Interviewer: The target is a DUF2958 domain-containing protein from Acidobacteriota.

Target sequence: MQLLTGELRASIPRLYSQEHVRLDERIVHAKFFFPAGNWTWFVTEGEEEDRDYRMFGFVIGFEEEWGYFSLNELESISAHGWTVERDIHFEPGKFADVIESFRKERGL

Starting minibinder sequence: MKSVRERILDFIKEVKSAKSKEEALEIARRFLREQGVDDDEEVVRDVEEGVEKFAEKGSTVALLLVYLRLMEVVR

Backbone model:
């Protein structure tokens, strides 16, 4: 599946454009997940970089942390036929609301 | 006794705590020797490249790729 659509590229704010916005108030525009490992990426910023698309967001993986990742990196993940997918049912919203809903769904 | 997964996760934590690229690579080389996979040139290359990418660019996905690679070969 296409992880980053033209609509997402157009709507996601550029890197460093929200430095004065609290992380929990930033809008999450996309959610990616890796089914085989329960990894999740919530994207708040991104921009084109050297034949790639560099993103910033919240990563639930080895631990929960804010950090950088790229489209090429996400597209390179593969294990036993599983790849990273975009949550097509995801609705953009403030990180505080998104993460609360995410944890509630998984904790139930 | 630590499982394969636990040993690899501990290694990942050590790499994330490294103060420099050189320290991170030293941690990786030590881990590969301790797990007995340092004679596999492809594994060594894949692990060192991923660790280096993390140390230079902060890429958490590079460490996921390292984790997946090690899960294939560590016993």
């Amino acid at each position: 599946m296409q992880l980053l659509t033209g609509e997402l590229r157009a709507s996601i704010p550029r890197l460093y454009s929200q430095e004065h916005v609290r992380l929990d108030e930033r809008i999450v525009h996309a959610k990616f997940f890796f089914p085989a490992g329960n990894w999740t990426w919530f994207v708040t910023e991104g921009e084109e970089e050297d034949r790639d698309y560099r993103m910033f967001g919240f990563v639930i993986g080895f631990e929960e942390e804010w950090g950088y990742f790229s489209l090429n990196e996400l597209e390179s993940i593969s294990a036993h036929g599983w790849t990273v997918e975009r949550d097509i049912h995801f609705e953009p919203g403030k990180f505080a609301d998104v993460i609360e809903s995410f944890r509630k769904e998984r904790g139930l | 006794m630590k499982s394969v997964r636990e040993r690899i996760l501990d290694f990942i934590k050590e790499v994330k705590s490294a103060k420099s690229k050189e320290e991170a690579l030293e941690i990786a080389r030590r881990f590969l020797r301790e797990q007995g996979v340092d004679d596999d040139e492809e594994v060594v290359r894949d692990v060192e490249e991923g660790v280096e990418k993390f140390a230079e660019k902060g890429s958490t996905v590079a460490l996921l790729l390292v984790y997946l690679r090690l899960m294939e070969v560590v016993r």

Designer: Every structure and binding outcome here is a computed prediction, and none has been measured.

Interviewer: The first candidate is V61W. Val61, in the binder's fourth helix, packs against the target's Trp41, Glu73 and Ile77. How does the substitution affect affinity?

Designer: Predicted affinity falls sharply, and the model cannot place the binder with confidence. Tryptophan is probably too bulky for the space valine fills. The starting design remains the parent sequence.

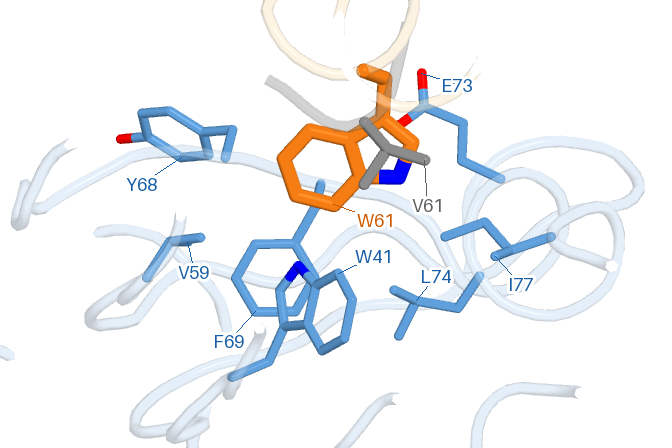
V61W, with the old side chain in gray, the new one in orange and target residues in blue, including Trp41, Glu73 and Ile77. The close-ups each come from a single predicted structure, whose polar contacts are dashed; the text follows the consensus of the predictions, so the two can differ.

Interviewer: Leu65, on the same helix, rests on the target's Ile77. Is L65T an improvement or a regression?

Designer: Neither; it is predicted to perform about on par, so the parent sequence stays. The smaller, more polar threonine makes no lasting contact with the target, which suggests this design can spare the leucine's packing.

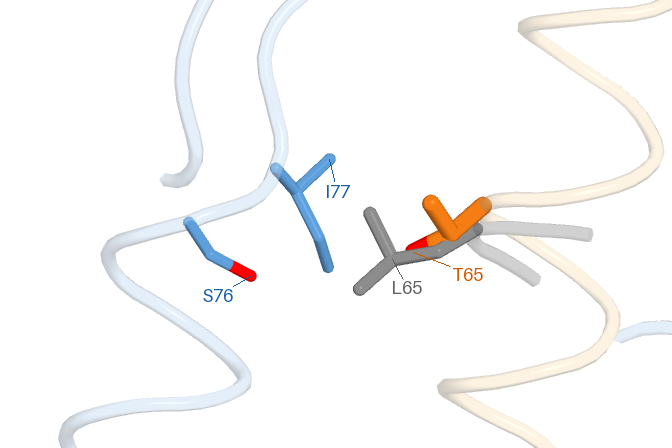
L65T beside the target's Ser76 and Ile77.

Interviewer: The binder's Leu64 lies against the target's Trp39, Trp41 and Ile77. What does L64S do to affinity?

Designer: It greatly reduces predicted affinity, and no reliable binding arrangement emerges. Serine is short and polar, so it probably leaves this hydrophobic patch uncovered.

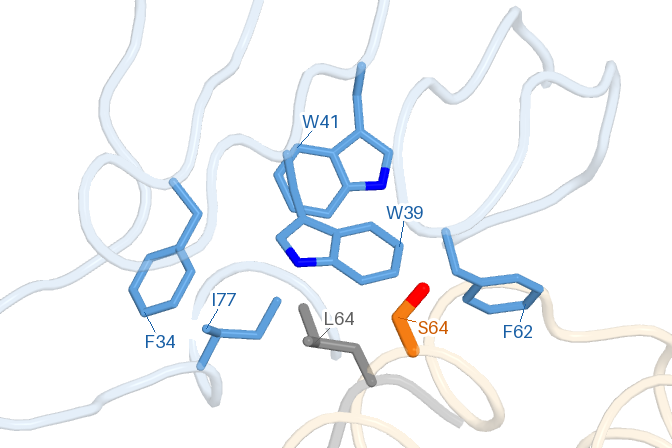
L64S with the target's Trp39, Trp41 and Ile77.

Interviewer: Back to the binder's Leu65 and its contact with the target's Ile77. What do you expect of L65Q for complex formation?

Designer: It is predicted to be essentially unaffected. Glutamine hydrogen-bonds to the target's Ser76, including its backbone, and that may roughly offset the lost packing. The substitution is not carried forward.

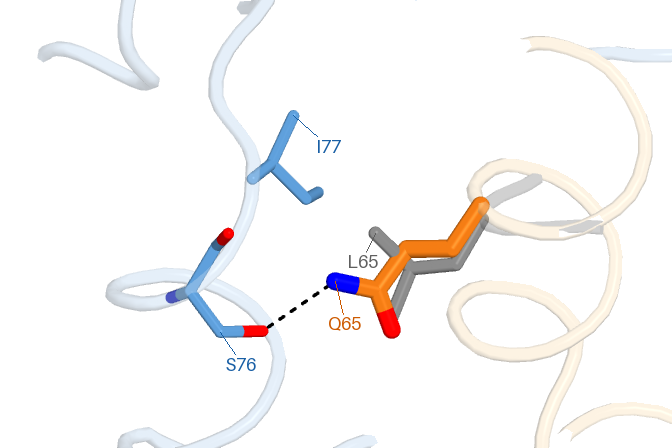
L65Q near the target's Ser76 and Ile77.

Interviewer: Lys16, in the binder's first helix, forms salt bridges with the target's Glu63 and Glu65. In what direction, if any, does K16R move binding?

Designer: Upward, by prediction, and this becomes the parent sequence. Arginine keeps the salt bridge to Glu65 and now packs against Glu63, while the binder's Thr60 gains contact with the target's Trp39. Arginine's longer reach and broad charged tip may suit this acidic patch better.

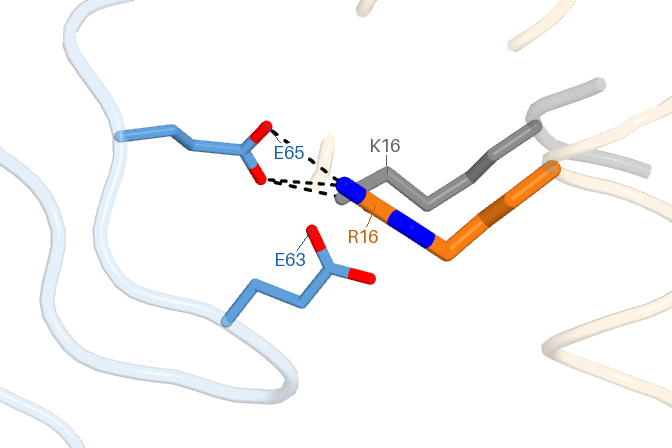
K16R with the target's Glu63 and Glu65.

Interviewer: Leu68, in the binder's fourth helix, touches the target's Phe34 and Ala79. Does L68M tighten or loosen the modelled complex?

Designer: It loosens it. Methionine holds on to Ala79 but loses Phe34. Both side chains are hydrophobic, so leucine's branched shape is the likely advantage, and we keep it.

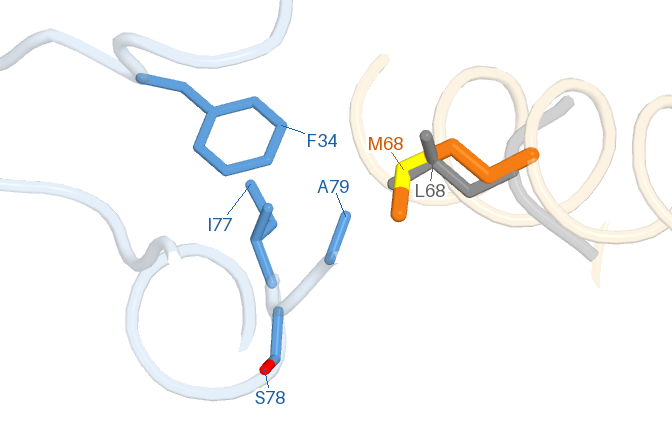
L68M with the target's Phe34, Ile77 and Ala79.

Interviewer: Thr60, also in the fourth helix, leans on the target's Trp39. Evaluate the effect of T60R.

Designer: Predicted affinity increases. Arginine packs along the target's Trp39, Val59 and Glu65, forms a salt bridge with Glu65 and hydrogen-bonds to the backbone of the target's Tyr68. Elsewhere, the binder's Arg16 leaves the target's Glu63, and its Val61 and Leu64 leave the target's Trp41. The trade apparently pays because arginine's long stem can cover nonpolar surface while its tip reaches polar partners. The parent sequence now carries K16R/T60R.

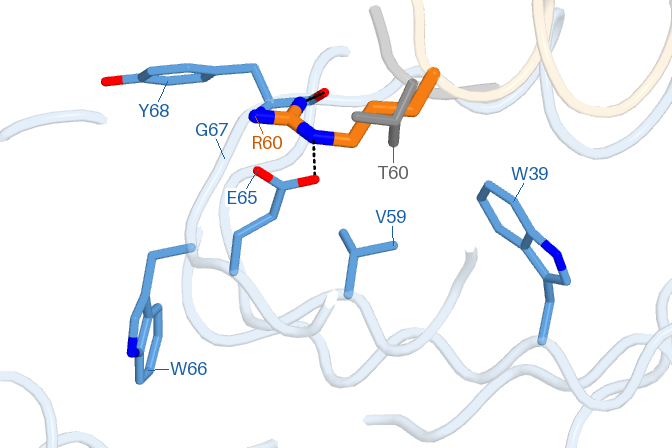
T60R among the target's Trp39, Val59, Glu65 and Tyr68.

Interviewer: In that parent sequence, Leu64 sits on the target's Trp39 and Ile77. Is L64M a step forward or back?

Designer: A large step back in predicted binding. Methionine keeps those partners and adds the target's Phe34, and the binder's Glu72 gains packing and a hydrogen bond with the target's His80. However, the binder's Leu68 loses the target's Ala79. Leucine's compact shape may seat the helix better, though the contacts hardly explain so large a drop.

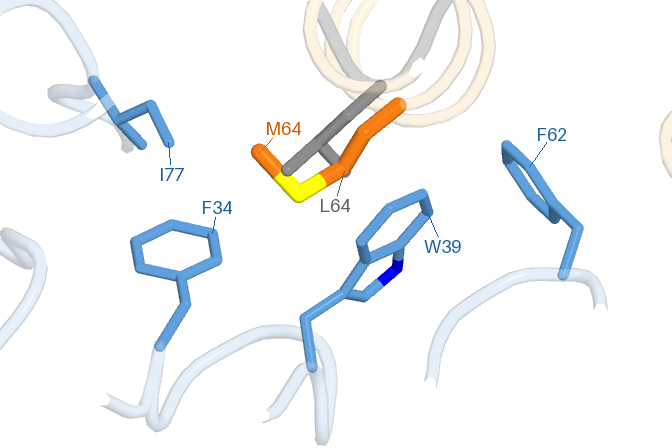
L64M with the target's Phe34, Trp39 and Ile77.

Interviewer: Ser59, in the loop before the binder's fourth helix, hydrogen-bonds to the target's Glu73. What does S59N do to affinity?

Designer: It lowers predicted affinity steeply. Asparagine touches Glu73 without making the hydrogen bond, and the binder's Leu68 comes off the target's Ala79. Serine's short hydroxyl probably meets the carboxylate at a distance and angle the larger amide cannot match.

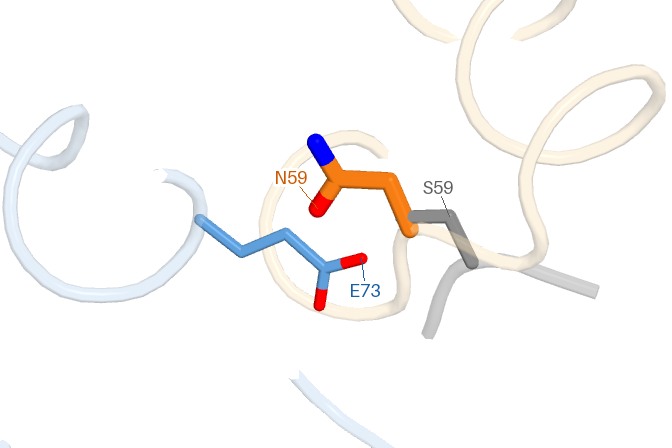
S59N next to the target's Glu73.

Interviewer: Leu9, in the binder's first helix, packs against Phe62 in a target loop. What is the forecast for complex formation with L9M?

Designer: It is predicted to be strongly disfavored. Methionine still touches Phe62, so the contacts alone give no explanation. A more flexible side chain may cradle the ring less well.

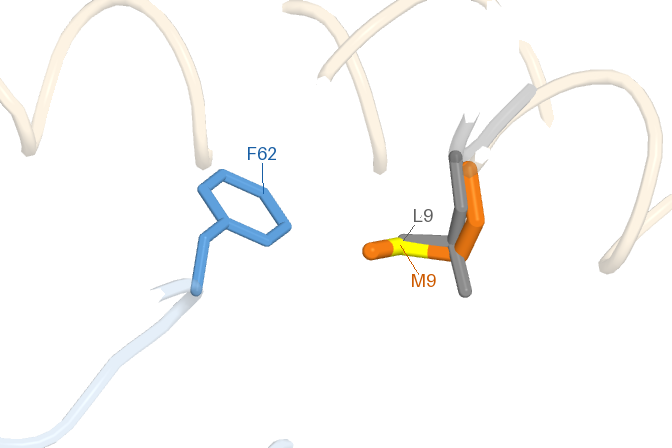
L9M beside the target's Phe62.

Interviewer: Ser17, in that same helix, has no consistent contact with the target. Which way, if any, does S17K move binding?

Designer: Far downward, in the prediction. Lysine finds no steady partner either. The binder's Arg16 and Val61 regain the target's Glu63 and Trp41, respectively, but its Leu68 loses the target's Phe34 and Ala79. That hints at a shift in how the binder sits, though the cause is unclear.

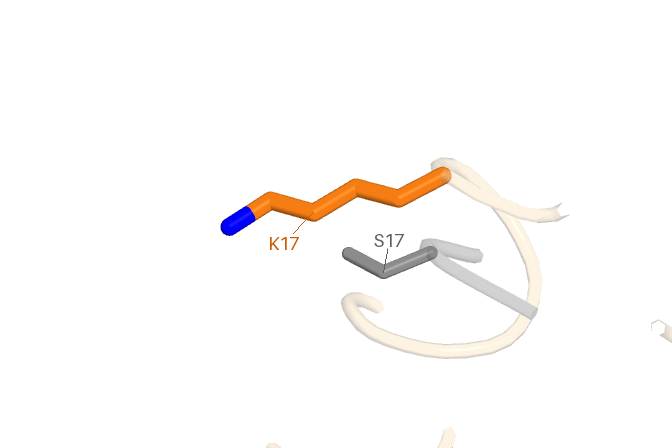
S17K, with no target residue close enough to be drawn.

Interviewer: The binder's Ile12, also in the first helix, packs against the target's Phe62. Is the modelled complex tighter or looser with I12K?

Designer: Much looser, and the binder's placement becomes uncertain. Lysine puts a charge where a hydrophobic side chain meets an aromatic ring, and probably loses isoleucine's close fit as well.

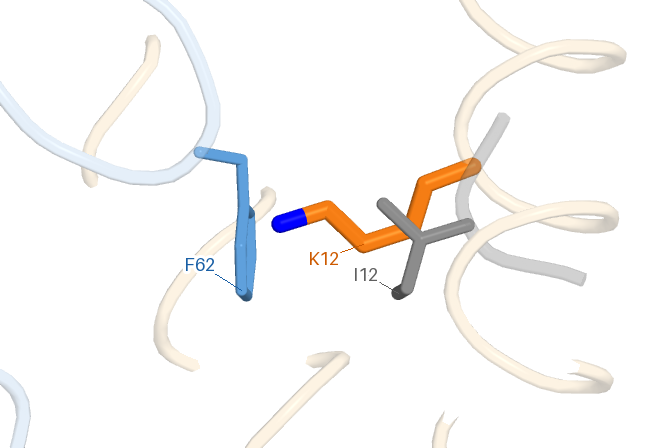
I12K beside the target's Phe62.

Interviewer: The binder's Arg60 spans the target's Trp39, Val59 and Glu65 and bonds to the backbone of its Tyr68. How does R60S affect affinity?

Designer: Predicted affinity decreases. Serine keeps only Trp39. The binder's Arg16 returns to the target's Glu63, and its Val61 and Leu64 to the target's Trp41, yet that does not compensate. Like threonine, serine seems too short to supply the salt bridge and backbone hydrogen bond, so arginine stays.

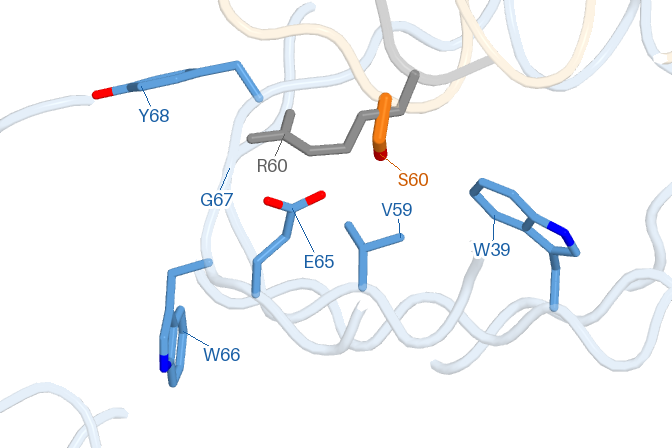
R60S with the target's Trp39, Val59, Glu65 and Tyr68.

Interviewer: L64K replaces the binder leucine that lies on the target's Trp39 and Ile77. Is it better or worse than the parent sequence?

Designer: Far worse in predicted binding. Lysine touches the target's Trp39, Trp41 and Phe62 but loses Ile77. The binder's Arg60 trades the target's Trp39 for Gly67, its Leu63 leaves the target's Phe62, and its Lys53 recovers a salt bridge with the target's Glu73. Burying a charge in this hydrophobic patch probably costs more than the rearrangement returns.

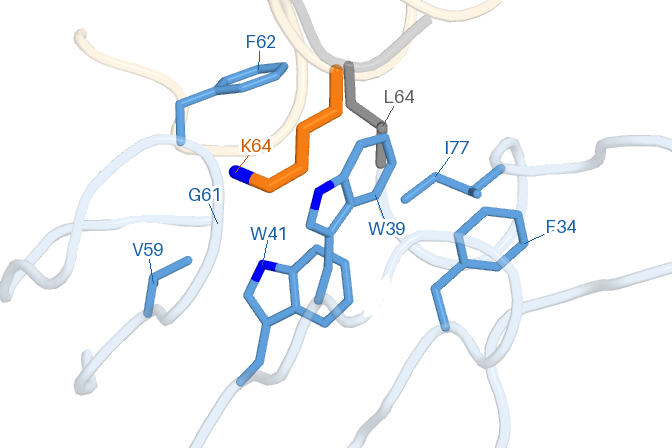
L64K among the target's Trp39, Trp41, Phe62 and Ile77.

Interviewer: The binder's Leu65 still rests on the target's Ile77. What happens to affinity with L65V?

Designer: It is predicted to drop a long way. Valine only grazes the target's Ser76 and Ile77, although the binder's Val61 and Leu64 regain the target's Trp41. Lost reach alone is a poor explanation, because the similarly sized threonine is tolerated. That comparison uses the starting design, however, so this position may matter more alongside K16R/T60R.

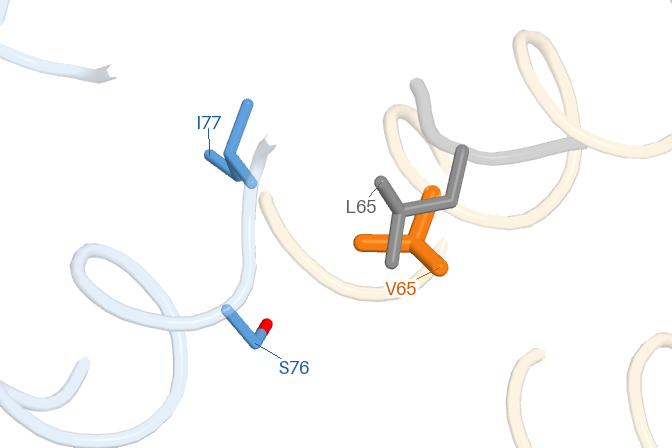
L65V near the target's Ser76 and Ile77.

Interviewer: The binder's Arg16 forms a salt bridge with the target's Glu65. Predict the outcome of R16F for complex formation.

Designer: The model strongly disfavors it. Phenylalanine packs against the target's Phe62, but the salt bridge is gone. With lysine workable and arginine better, this position appears to need a positive charge more than an aromatic contact.

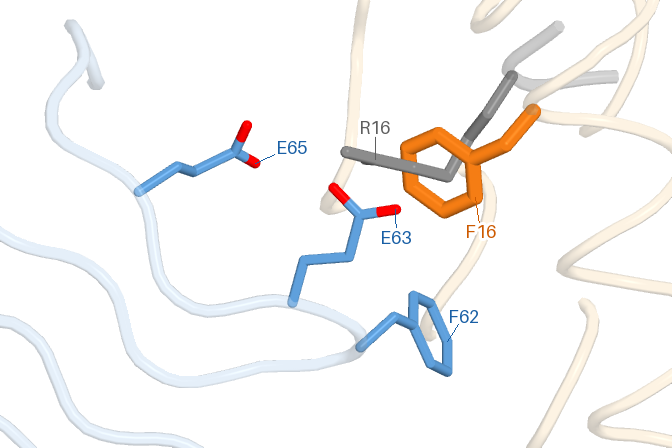
R16F with the target's Phe62, Glu63 and Glu65.

Interviewer: Return to the binder's Ile12, against the target's Phe62. Does I12L move binding up, down or not at all?

Designer: Predicted binding goes down markedly. Leucine still contacts Phe62, so no lost partner accounts for it. The two residues are isomers, which suggests that the position of the branch matters here as well as hydrophobicity.

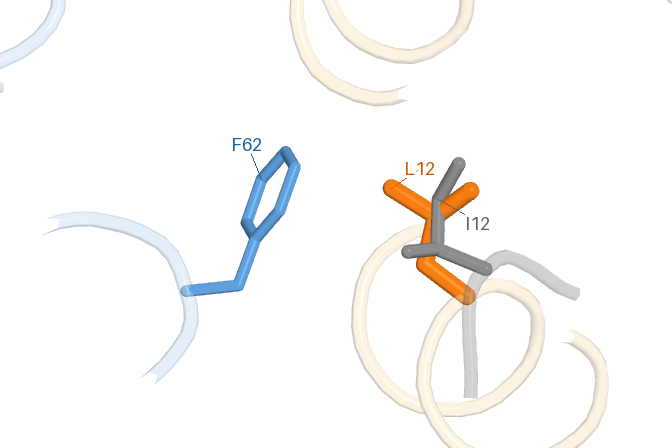
I12L beside the target's Phe62.

Interviewer: And L64E, at the binder leucine covering the target's Trp39 and Ile77: does it tighten or loosen the modelled complex?

Designer: It loosens it greatly, leaving no dependable docked structure. A carboxylate is costly to strip of water, and this hydrophobic patch probably offers little in return. Serine, methionine, lysine and glutamate all fall far short, so the site seems to want both leucine's nonpolar character and its shape.

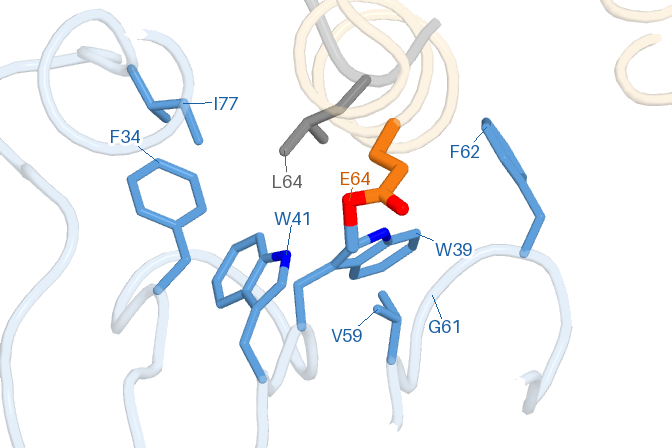
L64E among the target's Phe34, Trp39, Trp41 and Ile77.

Interviewer: Which design comes out best overall?

Designer: The one carrying K16R/T60R. It is predicted to bind far better than the starting design, and its interface is modelled with confidence.

Its sequence is: MKSVRERILDFIKEVRSAKSKEEALEIARRFLREQGVDDDEEVVRDVEEGVEKFAEKGSRVALLLVYLRLMEVVR

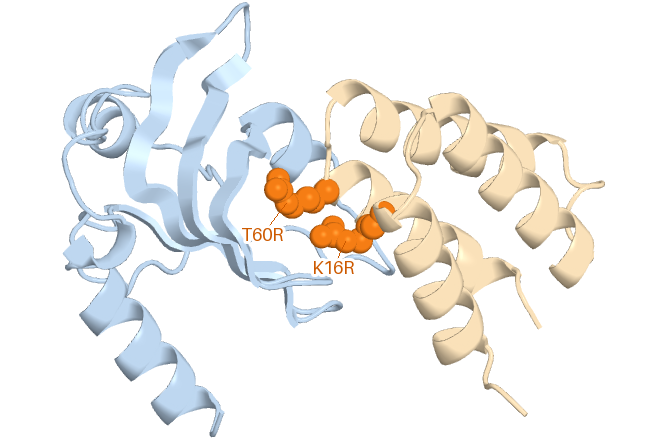
The whole final complex, with the target in pale blue, the binder in pale orange and the K16R/T60R side chains as orange spheres.

Interviewer: What does this target want from a binder?

Designer: The predictions favor closely fitted hydrophobic side chains with positive charge beside them. On the binder's fourth helix, that means a small valine at 61 against the target's Glu73 and Ile77, leucine at 64 on its Trp39 and Ile77, and leucine at 68 on its Phe34 and Ala79. The target's Phe62 is cradled by the binder's Leu9 and Ile12, together with Leu63 and Tyr67, which are not varied here.

For polar contacts, the predictions favor arginine at binder positions 16 and 60, both pairing with the target's Glu65, with Arg60 also reaching the backbone of the target's Tyr68. Serine at binder position 59 supplies a hydrogen bond to the target's Glu73.

On the binder, they argue against bulk at 61, charge at 12 or 64, a short side chain at 60, an aromatic ring in place of the charge at 16, asparagine at 59 and lysine at 17. Position 65 accepts threonine or glutamine in the starting design, but valine fares badly in the improved one, so leucine is the safer choice. Even conservative substitutions, such as methionine at 9, 64 or 68 and leucine at 12, weaken predicted binding, so matching the shape of a side chain appears to matter along with matching its chemistry.